User: The target is an LCCL domain-containing protein from an unclassified Peniophora, possibly just one domain of it: MAAPADMTTKNYSGVWQMNKKLGDDYDEILSAQGVGFMKRKAMGAATLTITLRNYVADGIEHLETAQKATGIAGSTDVRALDWSEKHNEGLFGPVKTQIRRARLDELENPFLKSGWTADAAEQGVIHMRVTSAGNKEWVIDQVWGFEDIKGERRYARKVYLTYGDGKKLEKRLVYDYMGPAA

The starting design is a 64-residue minibinder: SLTKEEKIKRLEKKVKKLLPLFFKYRIRAMQSTDPKKKESYKEKARKLDIAIDKLHERIMELKK

Structure prediction before any mutation:
Amino acid sequence: MAAPADMTTKNYSGVWQMNKKLGDDYDEILSAQGVGFMKRKAMGAATLTITLRNYVADGIEHLETAQKATGIAGSTDVRALDWSEKHNEGLFGPVKTQIRRARLDELENPFLKSGWTADAAEQGVIHMRVTSAGNKEWVIDQVWGFEDIKGERRYARKVYLTYGDGKKLEKRLVYDYMGPAA
Amino acid sequence: SLTKEEKIKRLEKKVKKLLPLFFKYRIRAMQSTDPKKKESYKEKARKLDIAIDKLHERIMELKK
């Protein structure tokens, strides 16, 4: 449930399950991205589990991500945290993605930079940007790190979505630690 | 003849059957490295997306 006390984004390999009680509902984000009602209903009913394996190769941080939702086939991706642009077919359409480790002072958005445990100031956070390449224009900036929530250490992903004519959404996703990656 | 409620249940059952197929083909499209296979999976998913949306519209019409 809670993450180990000494775990940080420098060593967060493990199995993580979305905690819908502690986190915000992401339905509104999917709706803003143009996802239809029935598909959103299916996603909302699913249990989302993410298996992460972070490592360093040739001096560059990497992240292997395997995502699975109940009743939906899983997907796997491996990314170098070098901010390079990768053009992918996302679950609901084409996207451009970039990921890096960032210092908090590189983030301008107060929502994305606040609330993290002290390791974030020392080591930075993970910053992922997802840009729509489809008909619907939107940009997501996500920041990943650890927070103390109700006295327990939690892995969190803060999502900042801009879409339409200047509309904005801010959502916090919270995860339970389910154990080491097998 | 079917009642309004029975018609809605039949349509909802059909949506429940199509949704896993939609997600299956989207995942295959995401993971495929062959451009021809990737486009084929995208087209299958697109047709399912249209069918699901049409079924949802019919359900909403019956609930009016």

Where do they meet?

Expert: The binder's two helices lie against a target helix carrying Phe37, Met38, Lys39, Ala42 and Met43. The site extends to the target's Ile72 to Thr76 and to its strand and loop from Glu89 to Gly93. All structures and outcomes here are predictions, and real binding may differ.

User: Binder Asp53, in the second helix, forms a salt bridge with target Lys39. Is Asp53Glu predicted to improve recognition of the target?

Expert: Yes, predicted recognition improves, and this variant becomes the current lead. Glu53 keeps the salt bridge, and its extra methylene may let the carboxylate meet the lysine more comfortably.

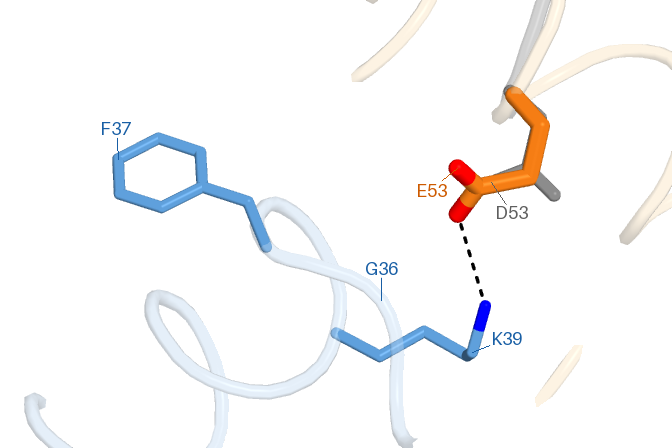
Asp53Glu near target Gly36, Phe37 and Lys39, with the old side chain gray, the new one orange and target residues blue. Only one of the repeated predictions is pictured each time, with dashes for its possible hydrogen bonds; the description keeps to bonds found in a majority of the models.

User: In the same helix, Lys42 pairs with target Glu89, Asp49 pairs with target Lys39, and His56 rests on target Phe37 and Met38. How would binding shift with Lys42Arg, Asp49Trp and His56Val?

Expert: It would likely weaken greatly, and the model cannot place the binder with confidence. Trading an acid for a bulky ring and shrinking residue 56 could both hurt, but this variant cannot separate the causes.

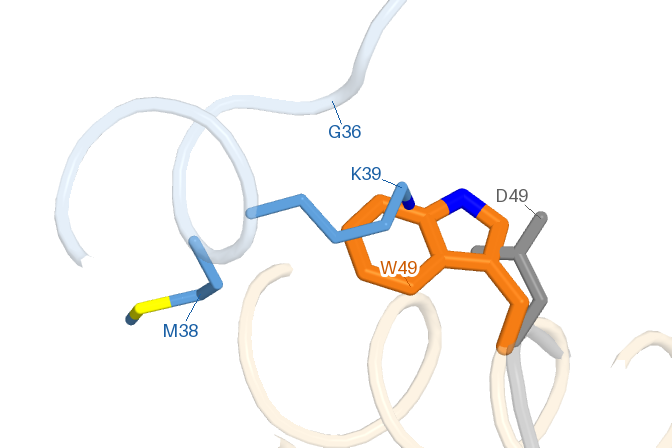
Asp49Trp, laid onto the earlier design's pose, near target Gly36, Met38 and Lys39.

User: The binder's Lys38, in the second helix, only grazes target Glu89. Does Lys38Arg enhance binding?

Expert: No, predicted binding is essentially unaltered, so Lys38 stays. Arginine also just brushes Glu89, while binder Arg26 loses its packing against that residue. One peripheral positive charge seems as good as another.

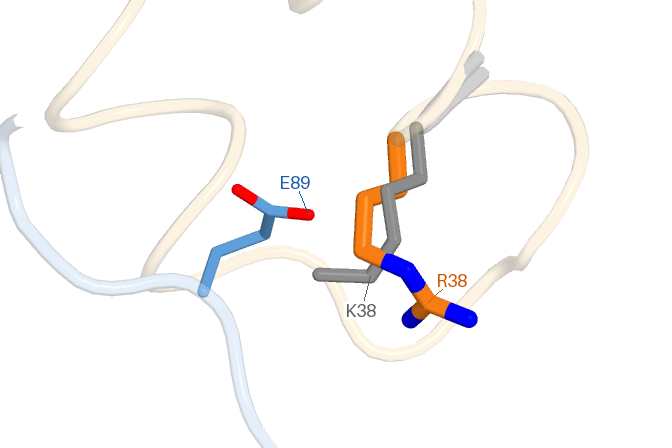
Lys38Arg beside target Glu89.

User: Thr33, in the binder's loop, has no lasting contact with the target. Does Thr33Ser bind more tightly or more loosely than the current lead?

Expert: Neither; it is predicted to bind about as well and is not kept. Serine makes no steady contact either, so the missing methyl probably matters little.

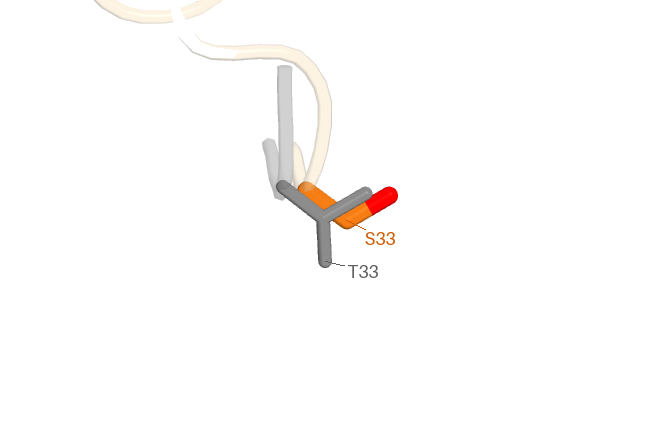
Thr33Ser, with no target residue close enough to draw.

User: In the first helix, Val15 touches target Met38, and Phe22 lies on target Lys39 and Phe92. Arg26 pairs with target Glu89, packs there and on Leu91, and hydrogen-bonds to the Gly90 and Leu91 backbone. Which way does binding move with Val15Glu, Phe22Pro and Arg26Ile?

Expert: Sharply downward in the prediction. Glu15 still touches Met38 and gains a salt bridge to target Lys41, but Pro22 loses hold of the target and Ile26 keeps only Leu91. Binder Met30 also slips off Gly90 and Leu91. Proline may distort the helix, and isoleucine cannot replace arginine's polar bonds.

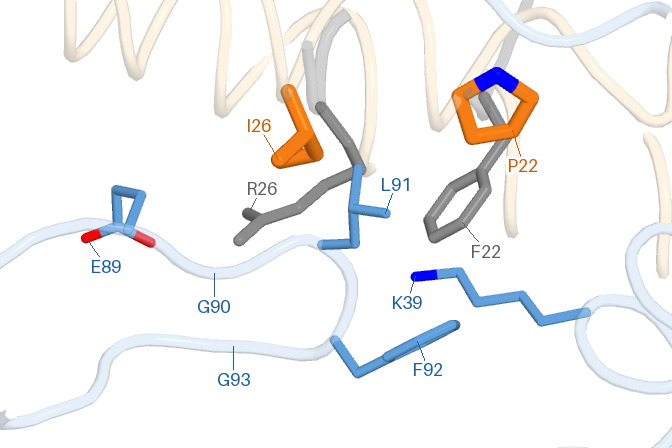
Arg26Ile and Phe22Pro near target Lys39 and Glu89 to Gly93.

User: Glu12, earlier in that helix, makes no steady target contact. Could Glu12Arg weaken the interaction?

Expert: Unlikely; it is expected to stay similar, and Glu12 remains. Arginine finds no partner either, which probably explains why reversing the charge matters so little.

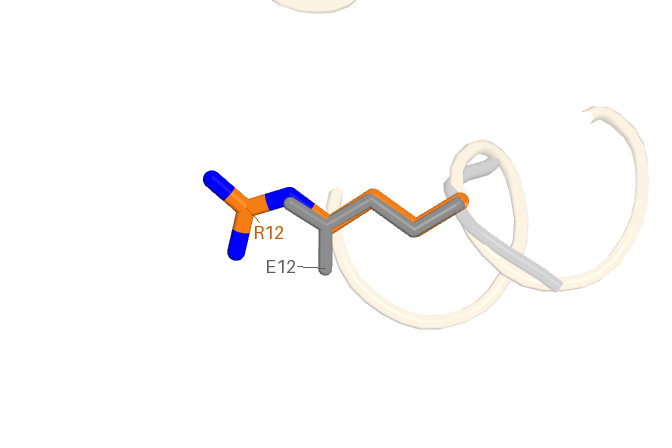
Glu12Arg, with no target residue within drawing range.

User: Binder Leu19 covers target Met38 and Lys39, while Phe23 nestles among target Lys39, Ala42, Met43, Ile72, Leu91 and Phe92. Glu53 pairs with Lys39. Do Leu19Tyr, Phe23Leu and Glu53Arg improve recognition?

Expert: No, predicted recognition worsens greatly, and the binder adopts a different pose. Tyr19 meets target Pro180 and Ala182, Arg53 meets target Pro4 and Asp6, and Leu23 has no stable contact. A smaller hydrophobic anchor and a positive charge facing Lys39 could each disfavor the original site.

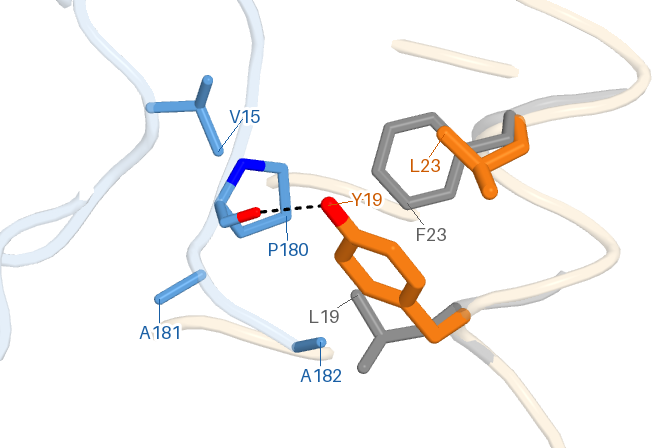
Leu19Tyr and Phe23Leu, with the old binder laid onto the new pose, near target Val15 and Pro180 to Ala182.

User: Binder Gln31 skims target Ser75 and Thr76, Asp49 pairs with target Lys39, and Ile52 leans on target Met38. How would binding shift with Gln31Glu, Asp49Lys and Ile52His?

Expert: It would likely become much weaker, with no reliable pose emerging. Lys49 may repel Lys39, and histidine is a more polar partner for Met38, though neither mutation is isolated here.

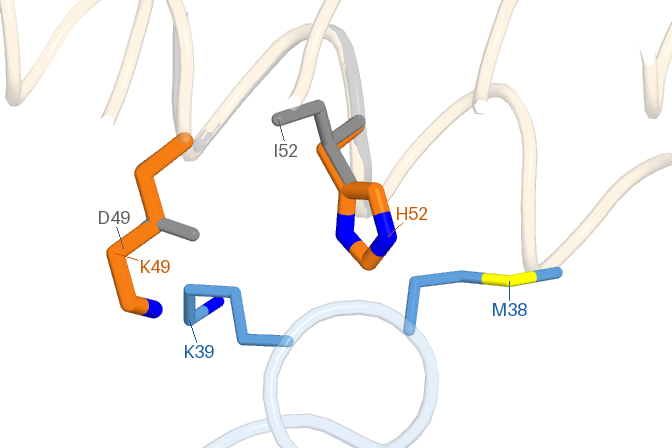
Asp49Lys and Ile52His, laid onto the earlier design's pose, near target Met38 and Lys39.

User: Binder Phe22 contacts target Lys39 and Phe92, while Lys42 and Glu53 pair with target Glu89 and Lys39, respectively. Does combining Phe22Leu, Lys42Ala and Glu53Asp enhance binding?

Expert: No, predicted binding drops steeply and the placement becomes uncertain. Aspartate at 53 has already proved less favorable in the model, and losing an aromatic ring and a charge pair may add to the cost.

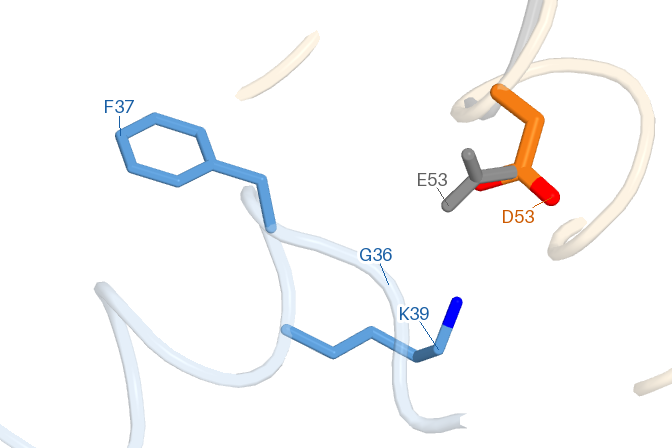
Glu53Asp, laid onto the earlier design's pose, near target Gly36, Phe37 and Lys39.

User: Binder His56 lies against target Phe37 and Met38. Does His56Val alone bind more tightly or more loosely than the current lead?

Expert: Far more loosely, according to the prediction. Valine keeps Met38 but misses Phe37, and binder Ile52 loses Met38 too. A short, branched side chain apparently cannot support this end of the interface. This mutation could also account for much of the loss in the earlier triple variant containing it.

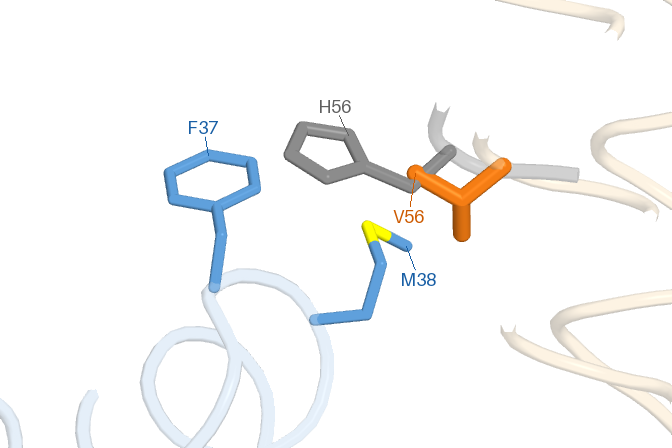
His56Val beside target Phe37 and Met38.

User: Binder Phe22 sits on target Lys39 and Phe92, Arg26 grips target Glu89 to Leu91, and nearby Ala29 hardly reaches Glu89. Which way does binding move with Phe22Glu, Arg26Lys and Ala29Tyr?

Expert: Far downward in the model, which finds no trustworthy pose. Glutamate is probably a poor neighbor for Phe92, lysine offers fewer hydrogen-bonding options than arginine, and tyrosine adds bulk. Their individual effects are unresolved.

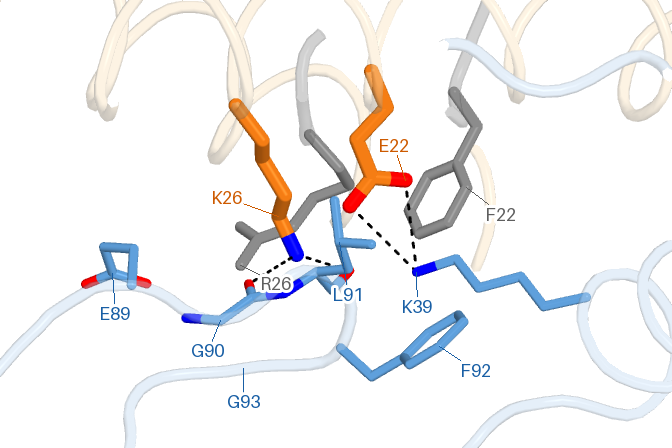
Arg26Lys and Phe22Glu near target Lys39 and Glu89 to Gly93.

User: Binder Val15 touches target Met38, Ala29 grazes target Glu89, and Arg46, in the second helix, has no steady contact. Could Val15Ala, Ala29Leu and Arg46Asp weaken the interaction?

Expert: Unlikely; they are predicted to strengthen it, and all three enter the current lead. Leu29 now packs against Glu89, Ala15 only brushes Met38, and Asp46 has no stable partner. Binder Lys42 lets go of Glu89, while Arg26 stops packing on it but keeps the salt bridge. Leucine's reach may help, as may less positive charge facing Lys39, but no single mutation can take the credit.

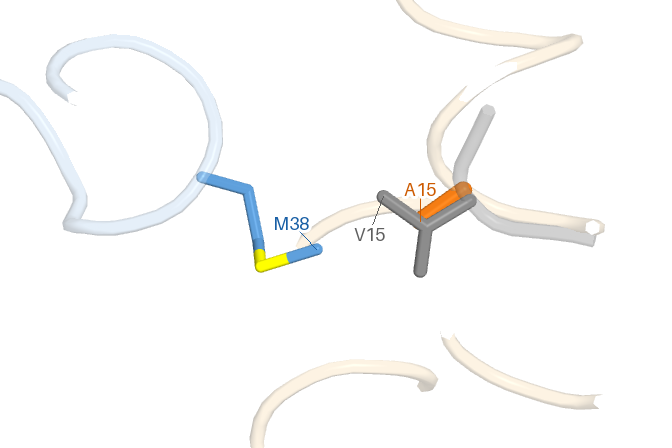
Val15Ala beside target Met38.

User: Binder Phe23 fills the hydrophobic patch around target Met43, Ile72 and Phe92, Arg26 binds target Glu89 to Leu91, and Glu53 pairs with target Lys39. Do Phe23Met, Arg26Ile and Glu53Tyr improve recognition?

Expert: No, predicted recognition is much worse, and no pose is convincing. Removing the central ring and the charged partners of both Glu89 and Lys39 probably leaves too little to orient the binder.

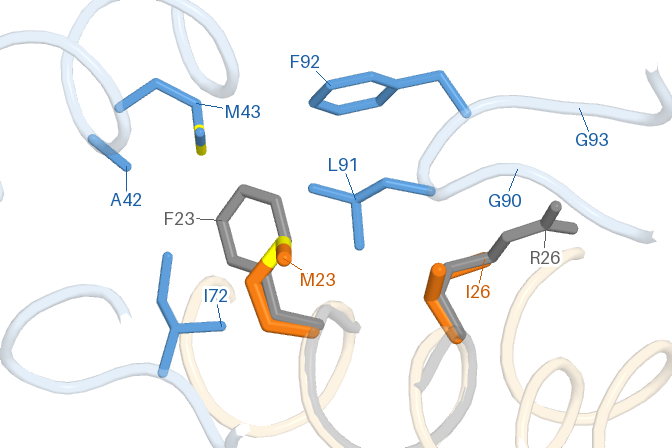
Phe23Met and Arg26Ile, laid onto the earlier design's pose, near target Ala42, Met43, Ile72 and Gly90 to Gly93.

User: Binder Asp49 forms a salt bridge with target Lys39. How would binding shift with Asp49Ser alone?

Expert: It would probably not shift, so Asp49 stays. Serine hydrogen-bonds to Lys39 instead. With Glu53 still supplying a negative charge, a small polar residue seems sufficient here.

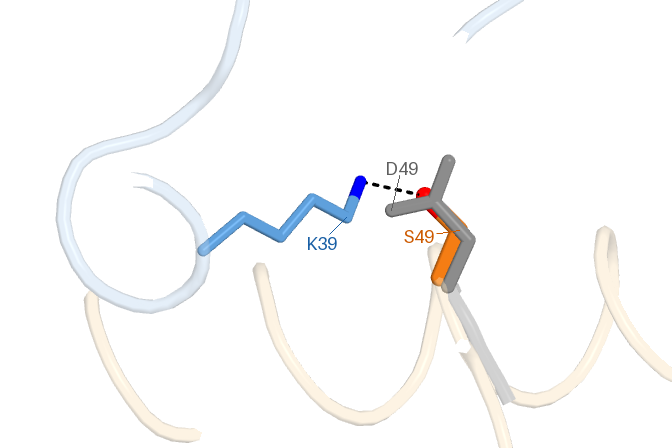
Asp49Ser beside target Lys39.

User: Binder Leu29 touches target Glu89, Met30 covers target Glu89 to Leu91, and His56 meets target Phe37 and Met38. Does combining Leu29Asn, Met30Asn and His56Tyr enhance binding?

Expert: No, it greatly reduces predicted binding. Asn29 and Tyr56 keep their predecessors' partners, but Asn30 leaves Gly90 and Leu91, hydrogen-bonding to target Asn88 and the Glu89 backbone. Binder Phe22 loses Phe92, and Arg26 gains packing on Gly90 but loses its hydrogen bond to Leu91. Lost nonpolar coverage is a plausible cause, though the mutations are not separated.

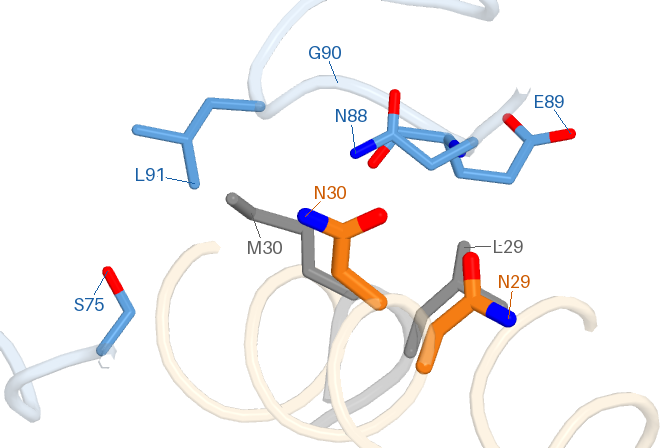
Met30Asn and Leu29Asn near target Ser75 and Asn88 to Leu91.

User: In the current lead, Gln31 rests on target Ser75. Does Gln31Trp bind more tightly or more loosely?

Expert: More loosely, in the prediction, so Gln31 stays. Tryptophan spreads over target Gln67, Gly74, Ser75 and Thr76, so the added contact does not explain the loss. This polar edge may simply be a poor home for a large aromatic ring.

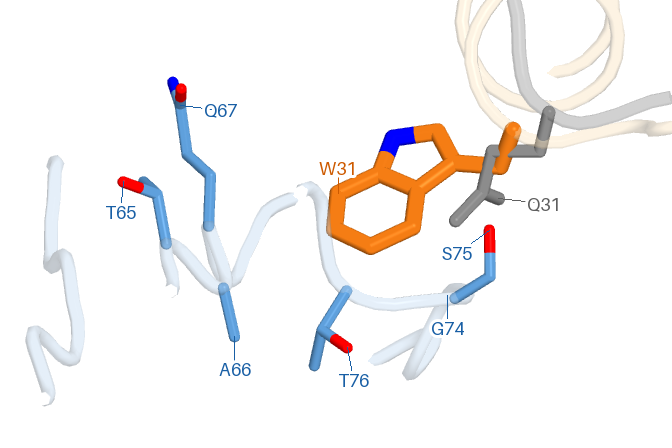
Gln31Trp near target Thr65 to Gln67 and Gly74 to Thr76.

User: Binder Lys42 now has no steady target contact. Which way does binding move with Lys42Arg alone?

Expert: No change is predicted, and Lys42 stays. Arginine restores a salt bridge to target Glu89, but that may add little when binder Arg26 already pairs with it.

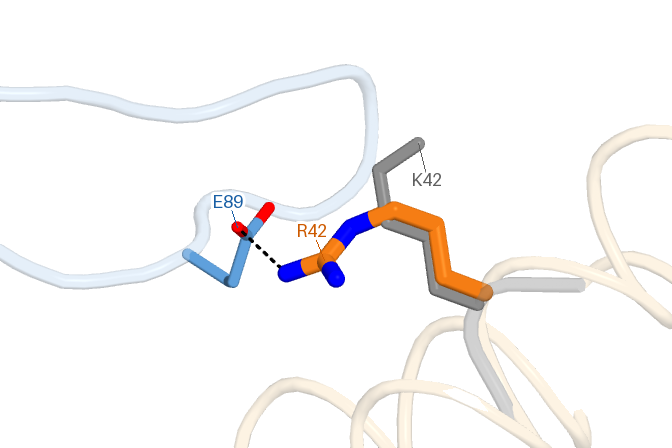
Lys42Arg beside target Glu89.

User: Which design comes out best overall?

Expert: The one carrying Val15Ala, Ala29Leu, Arg46Asp and Asp53Glu, which has a confidently modelled interface and far better predicted binding than the start: SLTKEEKIKRLEKKAKKLLPLFFKYRIRLMQSTDPKKKESYKEKADKLDIAIEKLHERIMELKK

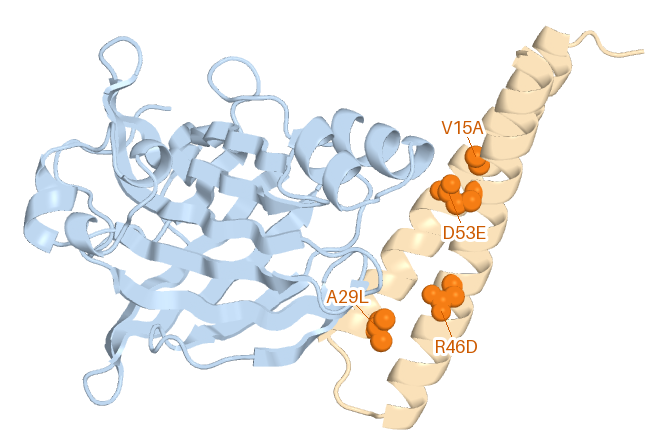
The final complex, with the target pale blue, the binder pale orange and side chains that differ from the start as orange spheres.

User: What does this target want from a binder?

Expert: The predictions favor a nonpolar core, with binder Phe23 in the patch around target Met43, Ile72, Leu91 and Phe92, flanked by Leu19, Phe22 and Met30. Binder Arg26 engages target Glu89 and the neighboring backbone, with Leu29 alongside, and Ile52 covers target Met38. These positions change only in groups, so their individual roles are inferred.

Single mutations give firmer guidance. Target Lys39 favors glutamate over aspartate at binder position 53, while position 49 accepts aspartate or serine. Position 56 favors histidine over valine, probably for its reach to target Phe37. The swaps at binder positions 12, 33, 38 and 42 make little difference.

The predictions argue against tryptophan at 31 and, less directly, against positive charges facing Lys39, proline in the first helix, and smaller or more polar residues in the core.